User: The target is thioredoxin domain-containing protein 17, from Endopterygota.

Target sequence: MVVTHNVKGYDEFTKKMEELENGDEPVHVLFSGGKDEKGESWCPYCVKAEPVIHDALKKAPGNSHFVHVDVGERAYWKDLNCPFRKDPNTHLIFLPTLLRWKRPQRLDGERCSNQDLVEMMFEDED

Starting binder: DNYELEERRERLEERKKIYYKKLEAYEKKVQIAQDKYYEMMLKARAKGQKGLKRKLDALISMLLRKITELYEEIQEVEEELEELEDALED

Predicted complex (target, then binder):
Amino acid sequence: MVVTHNVKGYDEFTKKMEELENGDEPVHVLFSGGKDEKGESWCPYCVKAEPVIHDALKKAPGNSHFVHVDVGERAYWKDLNCPFRKDPNTHLIFLPTLLRWKRPQRLDGERCSNQDLVEMMFEDED
Amino acid sequence: DNYELEERRERLEERKKIYYKKLEAYEKKVQIAQDKYYEMMLKARAKGQKGLKRKLDALISMLLRKITELYEEIQEVEEELEELEDALED
């Protein structure tokens, strides 16, 4: 029931969010460090969080959207000019970050591996 | 001439460092406010805390706006630095 989207990089992210802007359904966004040549994210907390978040998606509203954003390589993320850090709608501080689009709350870092918190993010109405 | 441009570049770089220090401080305040928000929500899973939820939402939103303002200041400094770099290449 949850519609899942996968995007890579800031340009694809912004285009996807523009496509979803005209809907009224909840949109949750997970930002993760990109995967290396072996298919594993360079971000250990992202690796730990992924199964927790995917399991908790069962608690998301049936018509909602889930956008998984590959932020890119570690060097790109560590650059203070990284657009994901500067964007007024994200202001990412850590990876991973799970947020509901256009809401101030976010879960970041190790908190994205806390089952109760992640489920609460998906269940939170208004 | 180049001495004056180099002095200005150093002052702009110092200003940028100050802005990044302030940015880091606000980022920490966001983390603290977010921790309070979720700790309270977990403890009060039963409904009845709409007023406090609204206050914490507003606080976090205000802190994020301060971060936006700092990034705007940093961008202005970076634009001035770029102009100086062009002038120094002459």

Every structure and binding effect discussed here is predicted by computation, not measured.

What happens with tyrosine in place of Asp57 and glutamine in place of Leu64, both in the binder's second helix?

Reply: This mutant is far inferior to the start by the score. Tyr57 still rests against the target's Pro104 but loses aspartate's hydrogen bond to Gln105. Gln64 only grazes the target's His91, Pro104 and Arg106, where leucine sat snugly. Lost nonpolar packing may matter, though neither edit is tested alone.

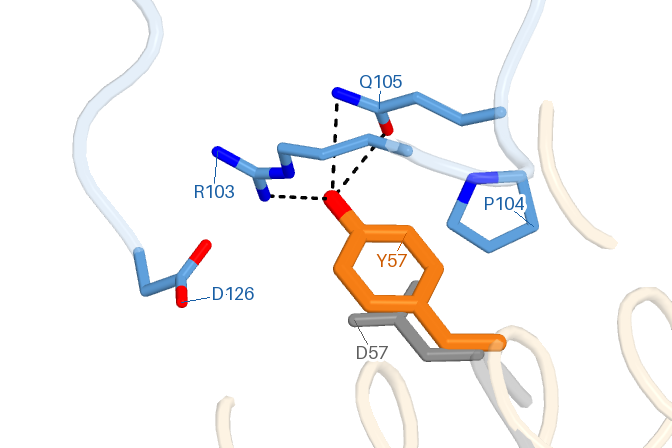
Tyrosine in place of Asp57 near the target's Pro104 and Gln105, with the old side chain gray, the new one orange and target residues blue. Only one of the repeated predictions is pictured each time, with dashes for its possible hydrogen bonds; a bond that most other predictions lack is treated as absent in the text.

User: What about asparagine in place of Ile67, in the same helix?

Reply: The predicted effect is strongly negative. Ile67 lies against the target's His91, while the mutant has no reliable modelled placement on the target. A small polar amide is probably a poor substitute for hydrocarbon against that ring.

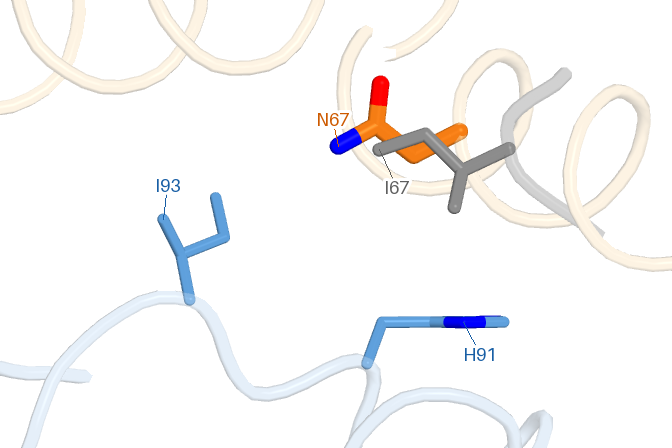
Asparagine in place of Ile67, with the target's His91 and Ile93.

User: And tryptophan in place of Tyr38, in the first helix?

Reply: It is superior by the score and becomes the best design so far. Tyrosine touched the target's Leu107 and Leu117. Tryptophan keeps both, reaches Met121 and Arg106, and hydrogen-bonds to the Arg106 backbone. The larger ring seems to fill this hydrophobic patch better while offering an NH donor, although the binder's Met41 loses touch with the target's Met120.

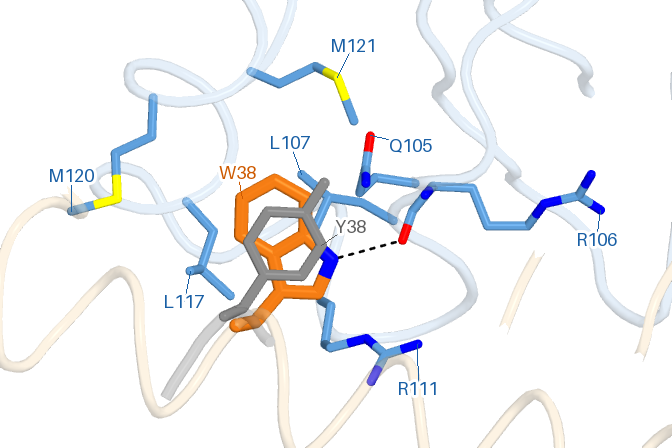
Tryptophan in place of Tyr38, with the target's Arg106, Leu107, Leu117 and Met121.

User: With Trp38 kept, how does leucine in place of Glu78 fare?

Reply: The predicted effect is neutral, so Glu78 stays. Either side chain at this second-helix position only brushes the target's Asn81, which may be why removing the charge matters so little.

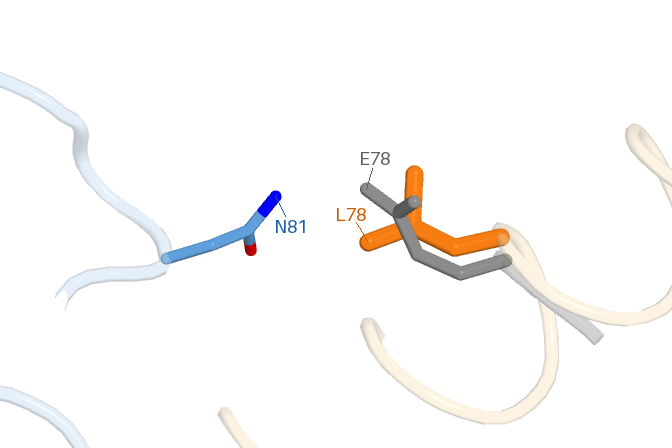
Leucine in place of Glu78, beside the target's Asn81.

User: What comes of glycine in place of Tyr20, in the first helix, with asparagine in place of Leu64?

Reply: By the score, the pair is inferior to the best design so far. Glycine gives up tyrosine's contact with the target's Leu80, and Asn64 hardly reaches His91, which leucine leaned on. The binder's Thr68 also loses a backbone hydrogen bond to His91. Either edit could be responsible.

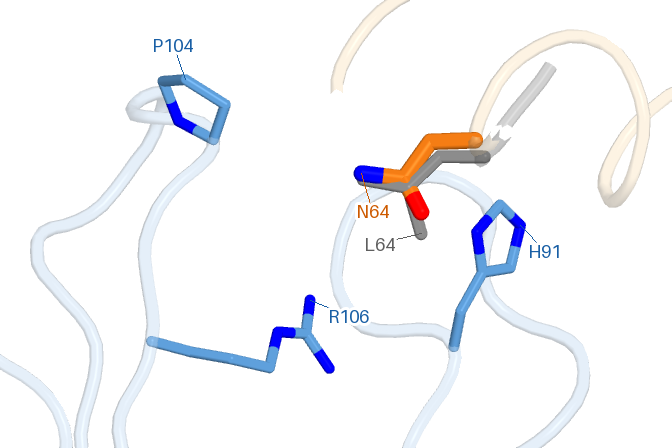
Asparagine in place of Leu64, with the target's His91, Pro104 and Arg106.

User: How about valine in place of Glu27, in the first helix, and methionine in place of Ile60, in the second?

Reply: Together they have a large negative predicted effect. Position 27 still meets the target's Ile93 and position 60 still meets Pro104, so the local contacts explain little. Elsewhere, hydrogen bonds form to the target's Leu80 and Asn81, but the binder's Gln34 loses its hold on the loop from Pro104 to Arg106. That suggests an unfavorable shift of the binder.

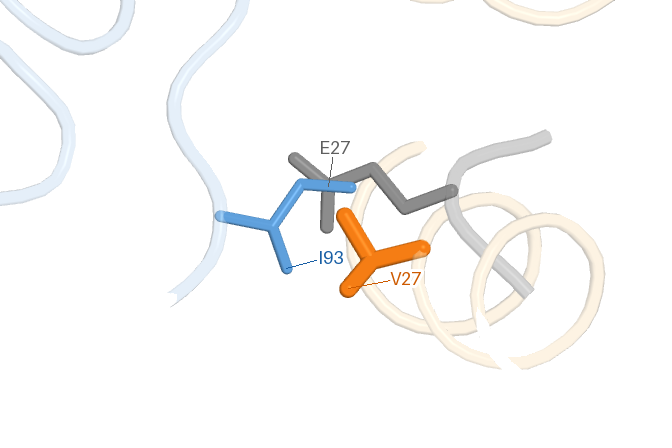
Valine in place of Glu27, next to the target's Ile93.

User: What does glycine in place of Arg45 do, in the loop between the helices?

Reply: This mutant is superior by the score, and Gly45 is carried forward with Trp38. Arg45 touched the target's Met120 and paired with Glu123 at the start, but it has no lasting contact in the Trp38 design, and neither does glycine. The contacts don't explain the gain; perhaps glycine eases the turn.

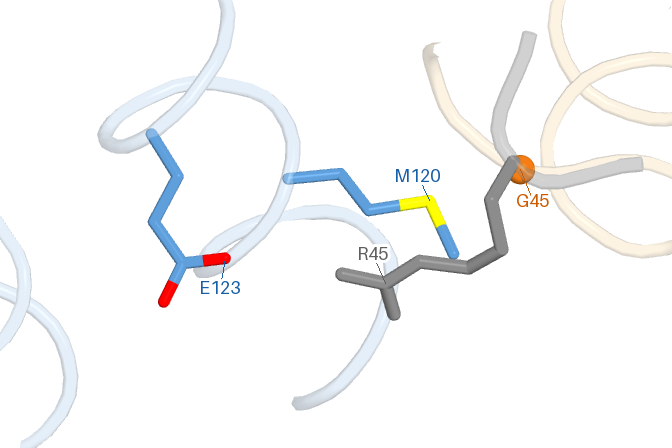
Glycine in place of Arg45, with the target's Met120 and Glu123.

User: And asparagine in place of Asp35, in the first helix?

Reply: The score is essentially unchanged, and Asp35 remains. Its salt bridge with the target's Arg111 becomes a hydrogen bond, so a neutral polar partner appears to serve about as well.

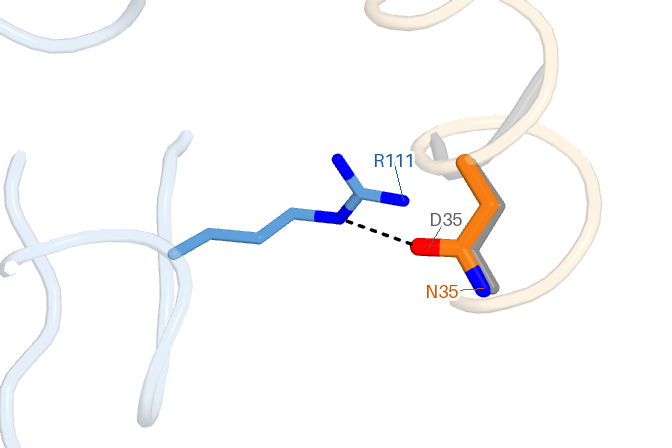
Asparagine in place of Asp35, beside the target's Arg111.

User: What about glutamine in place of Asp35 together with phenylalanine in place of Trp38?

Reply: The result is far inferior by the score. Gln35 also trades the salt bridge for a hydrogen bond to the target's Arg111. Phe38 keeps the hydrophobic contacts with Leu107, Leu117 and Met121 but cannot donate a hydrogen bond to the Arg106 backbone. The binder's Gln34 loses its bond to the target's Pro104 too. Since asparagine is tolerated at 35, losing tryptophan is the likelier cause, but glutamine's extra length could contribute.

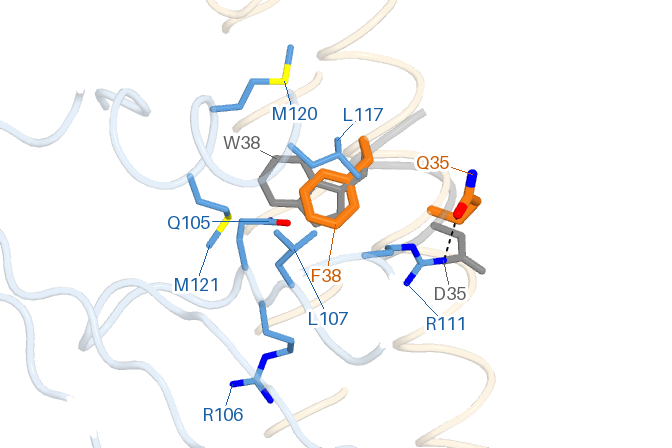
Phenylalanine in place of Trp38 and glutamine in place of Asp35, with the target's Arg106, Leu107, Arg111, Leu117 and Met121.

User: How does arginine in place of Leu64 compare?

Reply: Its predicted effect is negative. Arginine keeps leucine's contact with the target's His91, reaches Arg106 and hydrogen-bonds to the Pro104 backbone. However, it brings a positive charge close to that of Arg106, and the binder's Thr68 loses its backbone bond to His91. Repulsion and a poorer fit plausibly outweigh the new contacts.

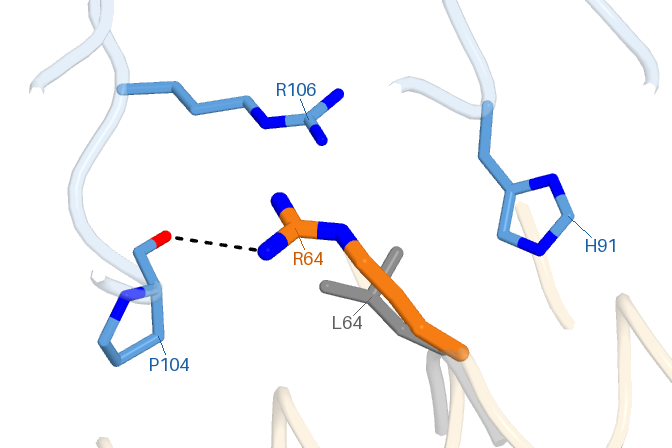
Arginine in place of Leu64, with the target's His91, Pro104 and Arg106.

User: And lysine in place of Tyr37, in the first helix, with phenylalanine in place of Leu64?

Reply: That combination is inferior by the score. Tyrosine lay against the target's Gln105, which lysine only skims. Phe64 touches the target's His91 and adds Arg106, yet the binder's Gln34 and Asp57 lose hydrogen bonds to Arg106 and Gln105, respectively. The hold on this loop seems to loosen, through either edit or both.

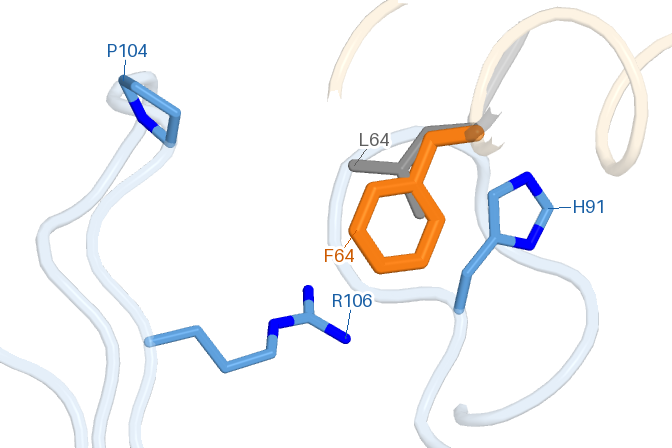
Phenylalanine in place of Leu64, with the target's His91, Pro104 and Arg106.

User: What follows from alanine in place of Tyr37 and aspartate in place of Glu78?

Reply: A strongly negative effect is predicted, and the complex can no longer be modelled with confidence. Alanine removes the ring that covered the target's Gln105. Glu78 scarcely met the target's Asn81 and tolerated leucine, so suspicion falls on position 37, without proof from this pair.

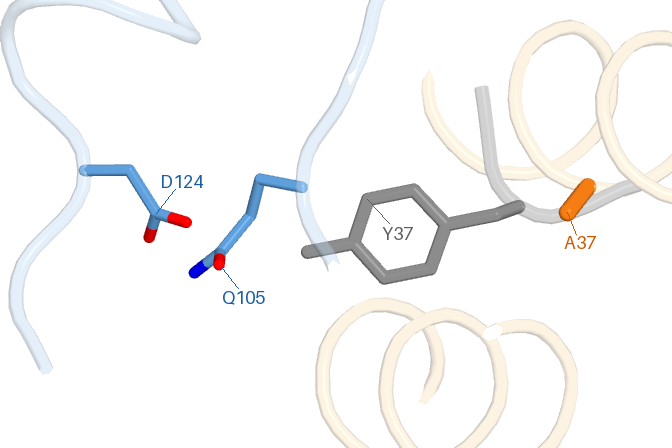
Alanine in place of Tyr37, with the target's Gln105 and Asp124.

User: What about glutamine in place of Tyr37 on its own?

Reply: By the score, it is far inferior to the best design so far. Gln37 makes no stable contact with the target, and the binder's Gln34 loses its packing against Gln105 and its bonds to the Pro104 and Arg106 backbone. This single edit suggests that the tyrosine ring both covers the target's Gln105 and helps keep Gln34 seated.

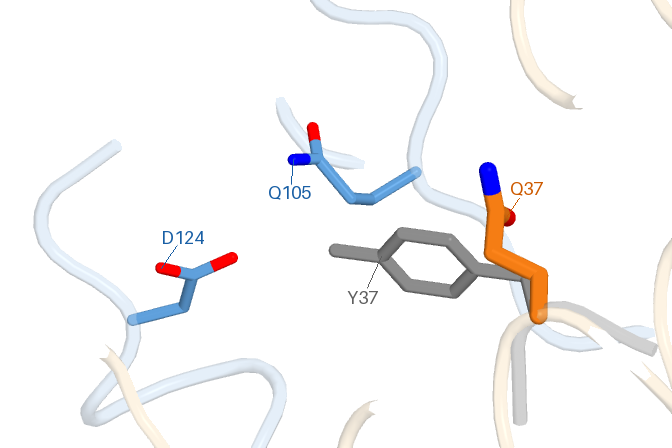
Glutamine in place of Tyr37, with the target's Gln105 and Asp124.

User: And aspartate in place of Gln31, also in the first helix?

Reply: The predicted effect is large and negative. Gln31 rests on the target's Phe94, whereas the mutant yields no trustworthy bound arrangement. Aspartate is shorter and would put a negative charge near the target's Asp108, which Gln31 hydrogen-bonds to in the starting design. Both are plausible causes.

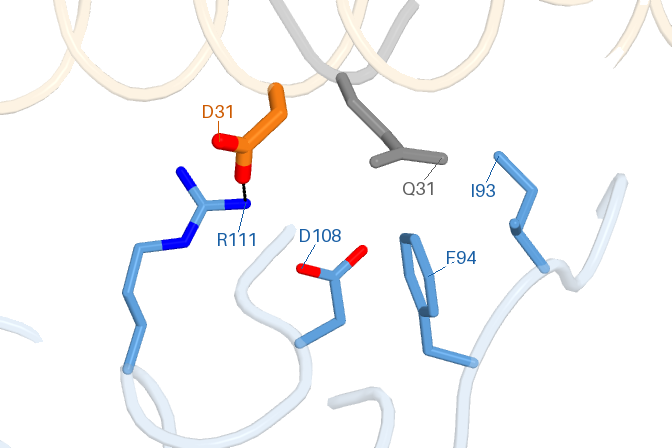
Aspartate in place of Gln31, with the target's Ile93, Phe94, Asp108 and Arg111.

User: How does methionine in place of Gln34 do, one turn along?

Reply: It is inferior by the score. Methionine lies against the target's Gln105 and Arg106 but cannot reproduce glutamine's hydrogen bonds to the backbone of Pro104 and Arg106. An amide can both donate and accept such bonds, which likely suits this exposed backbone better than packing alone.

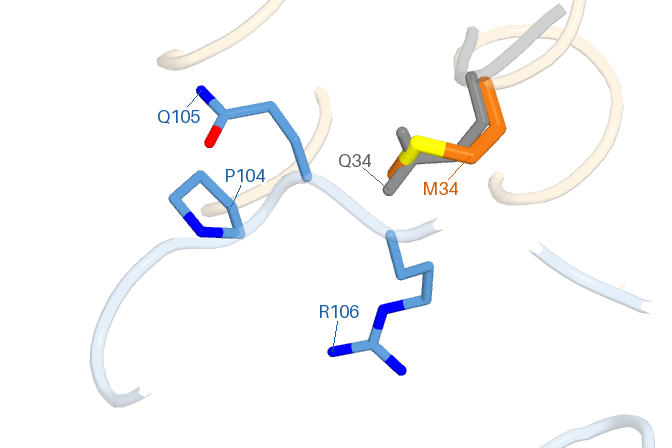
Methionine in place of Gln34, with the target's Pro104, Gln105 and Arg106.

User: What about leucine in place of Asp57 and aspartate in place of Gln75, both in the second helix?

Reply: The predicted effect is positive, and both edits join Trp38 and Gly45 in the best design so far. Leu57 gives up the hydrogen bond to the target's Gln105 but nestles against it and Pro104. Asp75 forms a salt bridge with the target's Lys86, which glutamine hardly reached. The binder's Trp38 also gains contact with Gln105. Nonpolar packing and charge pairing may both help, but their shares cannot be separated.

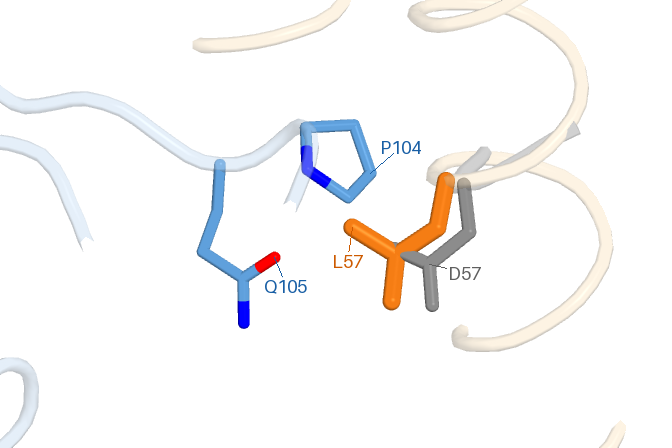
Leucine in place of Asp57, with the target's Pro104 and Gln105.

User: On that design, what does methionine in place of Ile67 do?

Reply: The score stays about level, so Ile67 is retained. Both side chains lean on the target's His91. Given the result with asparagine, nonpolar character seems to matter more here than exact shape.

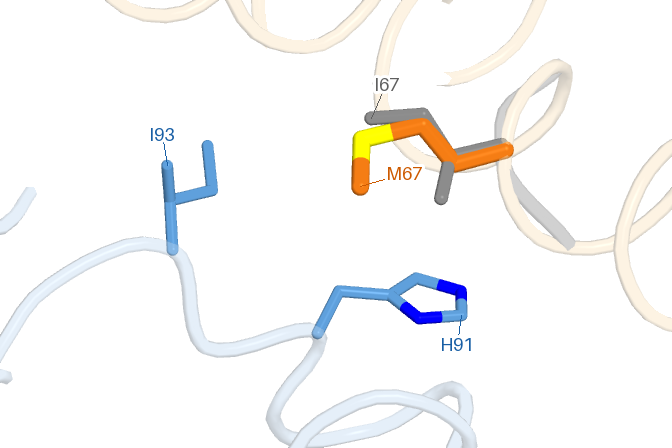
Methionine in place of Ile67, with the target's His91 and Ile93.

User: And phenylalanine in place of Leu42, in the first helix?

Reply: No appreciable effect is predicted, and Leu42 stays. Leucine touches the target's Leu117 and Met120, while phenylalanine touches only Leu117. The larger ring may make up for the lost contact, but it brings no advantage.

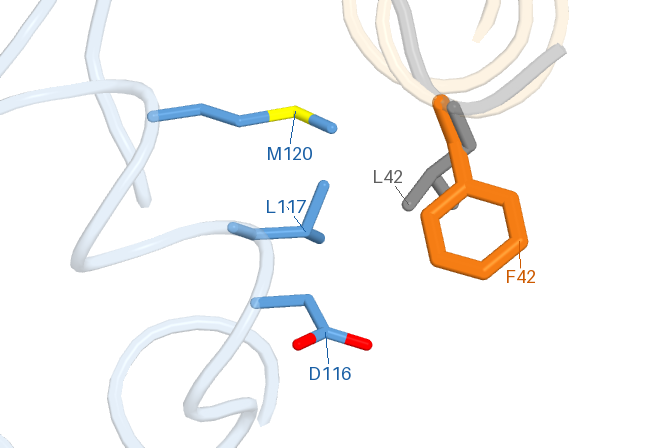
Phenylalanine in place of Leu42, with the target's Asp116, Leu117 and Met120.

User: Which design is best overall, and what does this target want from a binder?

Reply: The best carries Trp38, Gly45, Leu57 and Asp75. It is far superior to the start by the score, and its interface is predicted with confidence.

Final binder: DNYELEERRERLEERKKIYYKKLEAYEKKVQIAQDKYWEMMLKAGAKGQKGLKRKLLALISMLLRKITELYEEIDEVEEELEELEDALED

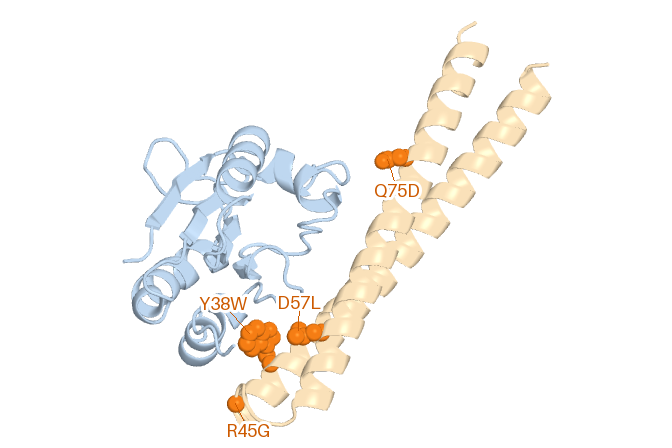
The final complex, with the target pale blue, the binder pale orange and the side chains that differ from the start as orange spheres.

On the binder's first helix, the predictions favor tryptophan at 38, covering the target's Leu107, Leu117 and Met121 while bonding to the Arg106 backbone. They also favor glutamine at 34 for the backbone of the target's Pro104 and Arg106, tyrosine at 37 against Gln105, and glutamine at 31 by Phe94 and Asp108. Binder position 35 accepts aspartate or asparagine opposite the target's Arg111, and 42 accepts leucine or phenylalanine against Leu117.

On the second helix, they favor leucine at 64 and isoleucine or methionine at 67, against the target's His91. Leucine at 57, by the target's Pro104, and aspartate at 75, opposite Lys86, are favored as a pair. Glycine is preferred to arginine at loop position 45, for reasons the contacts leave open.

The predictions argue against a positive charge at binder position 64, aspartate at 31, a small polar side chain at 67, removing the ring at 37, and giving up the hydrogen bonds that 34 and probably 38 make to the target's backbone.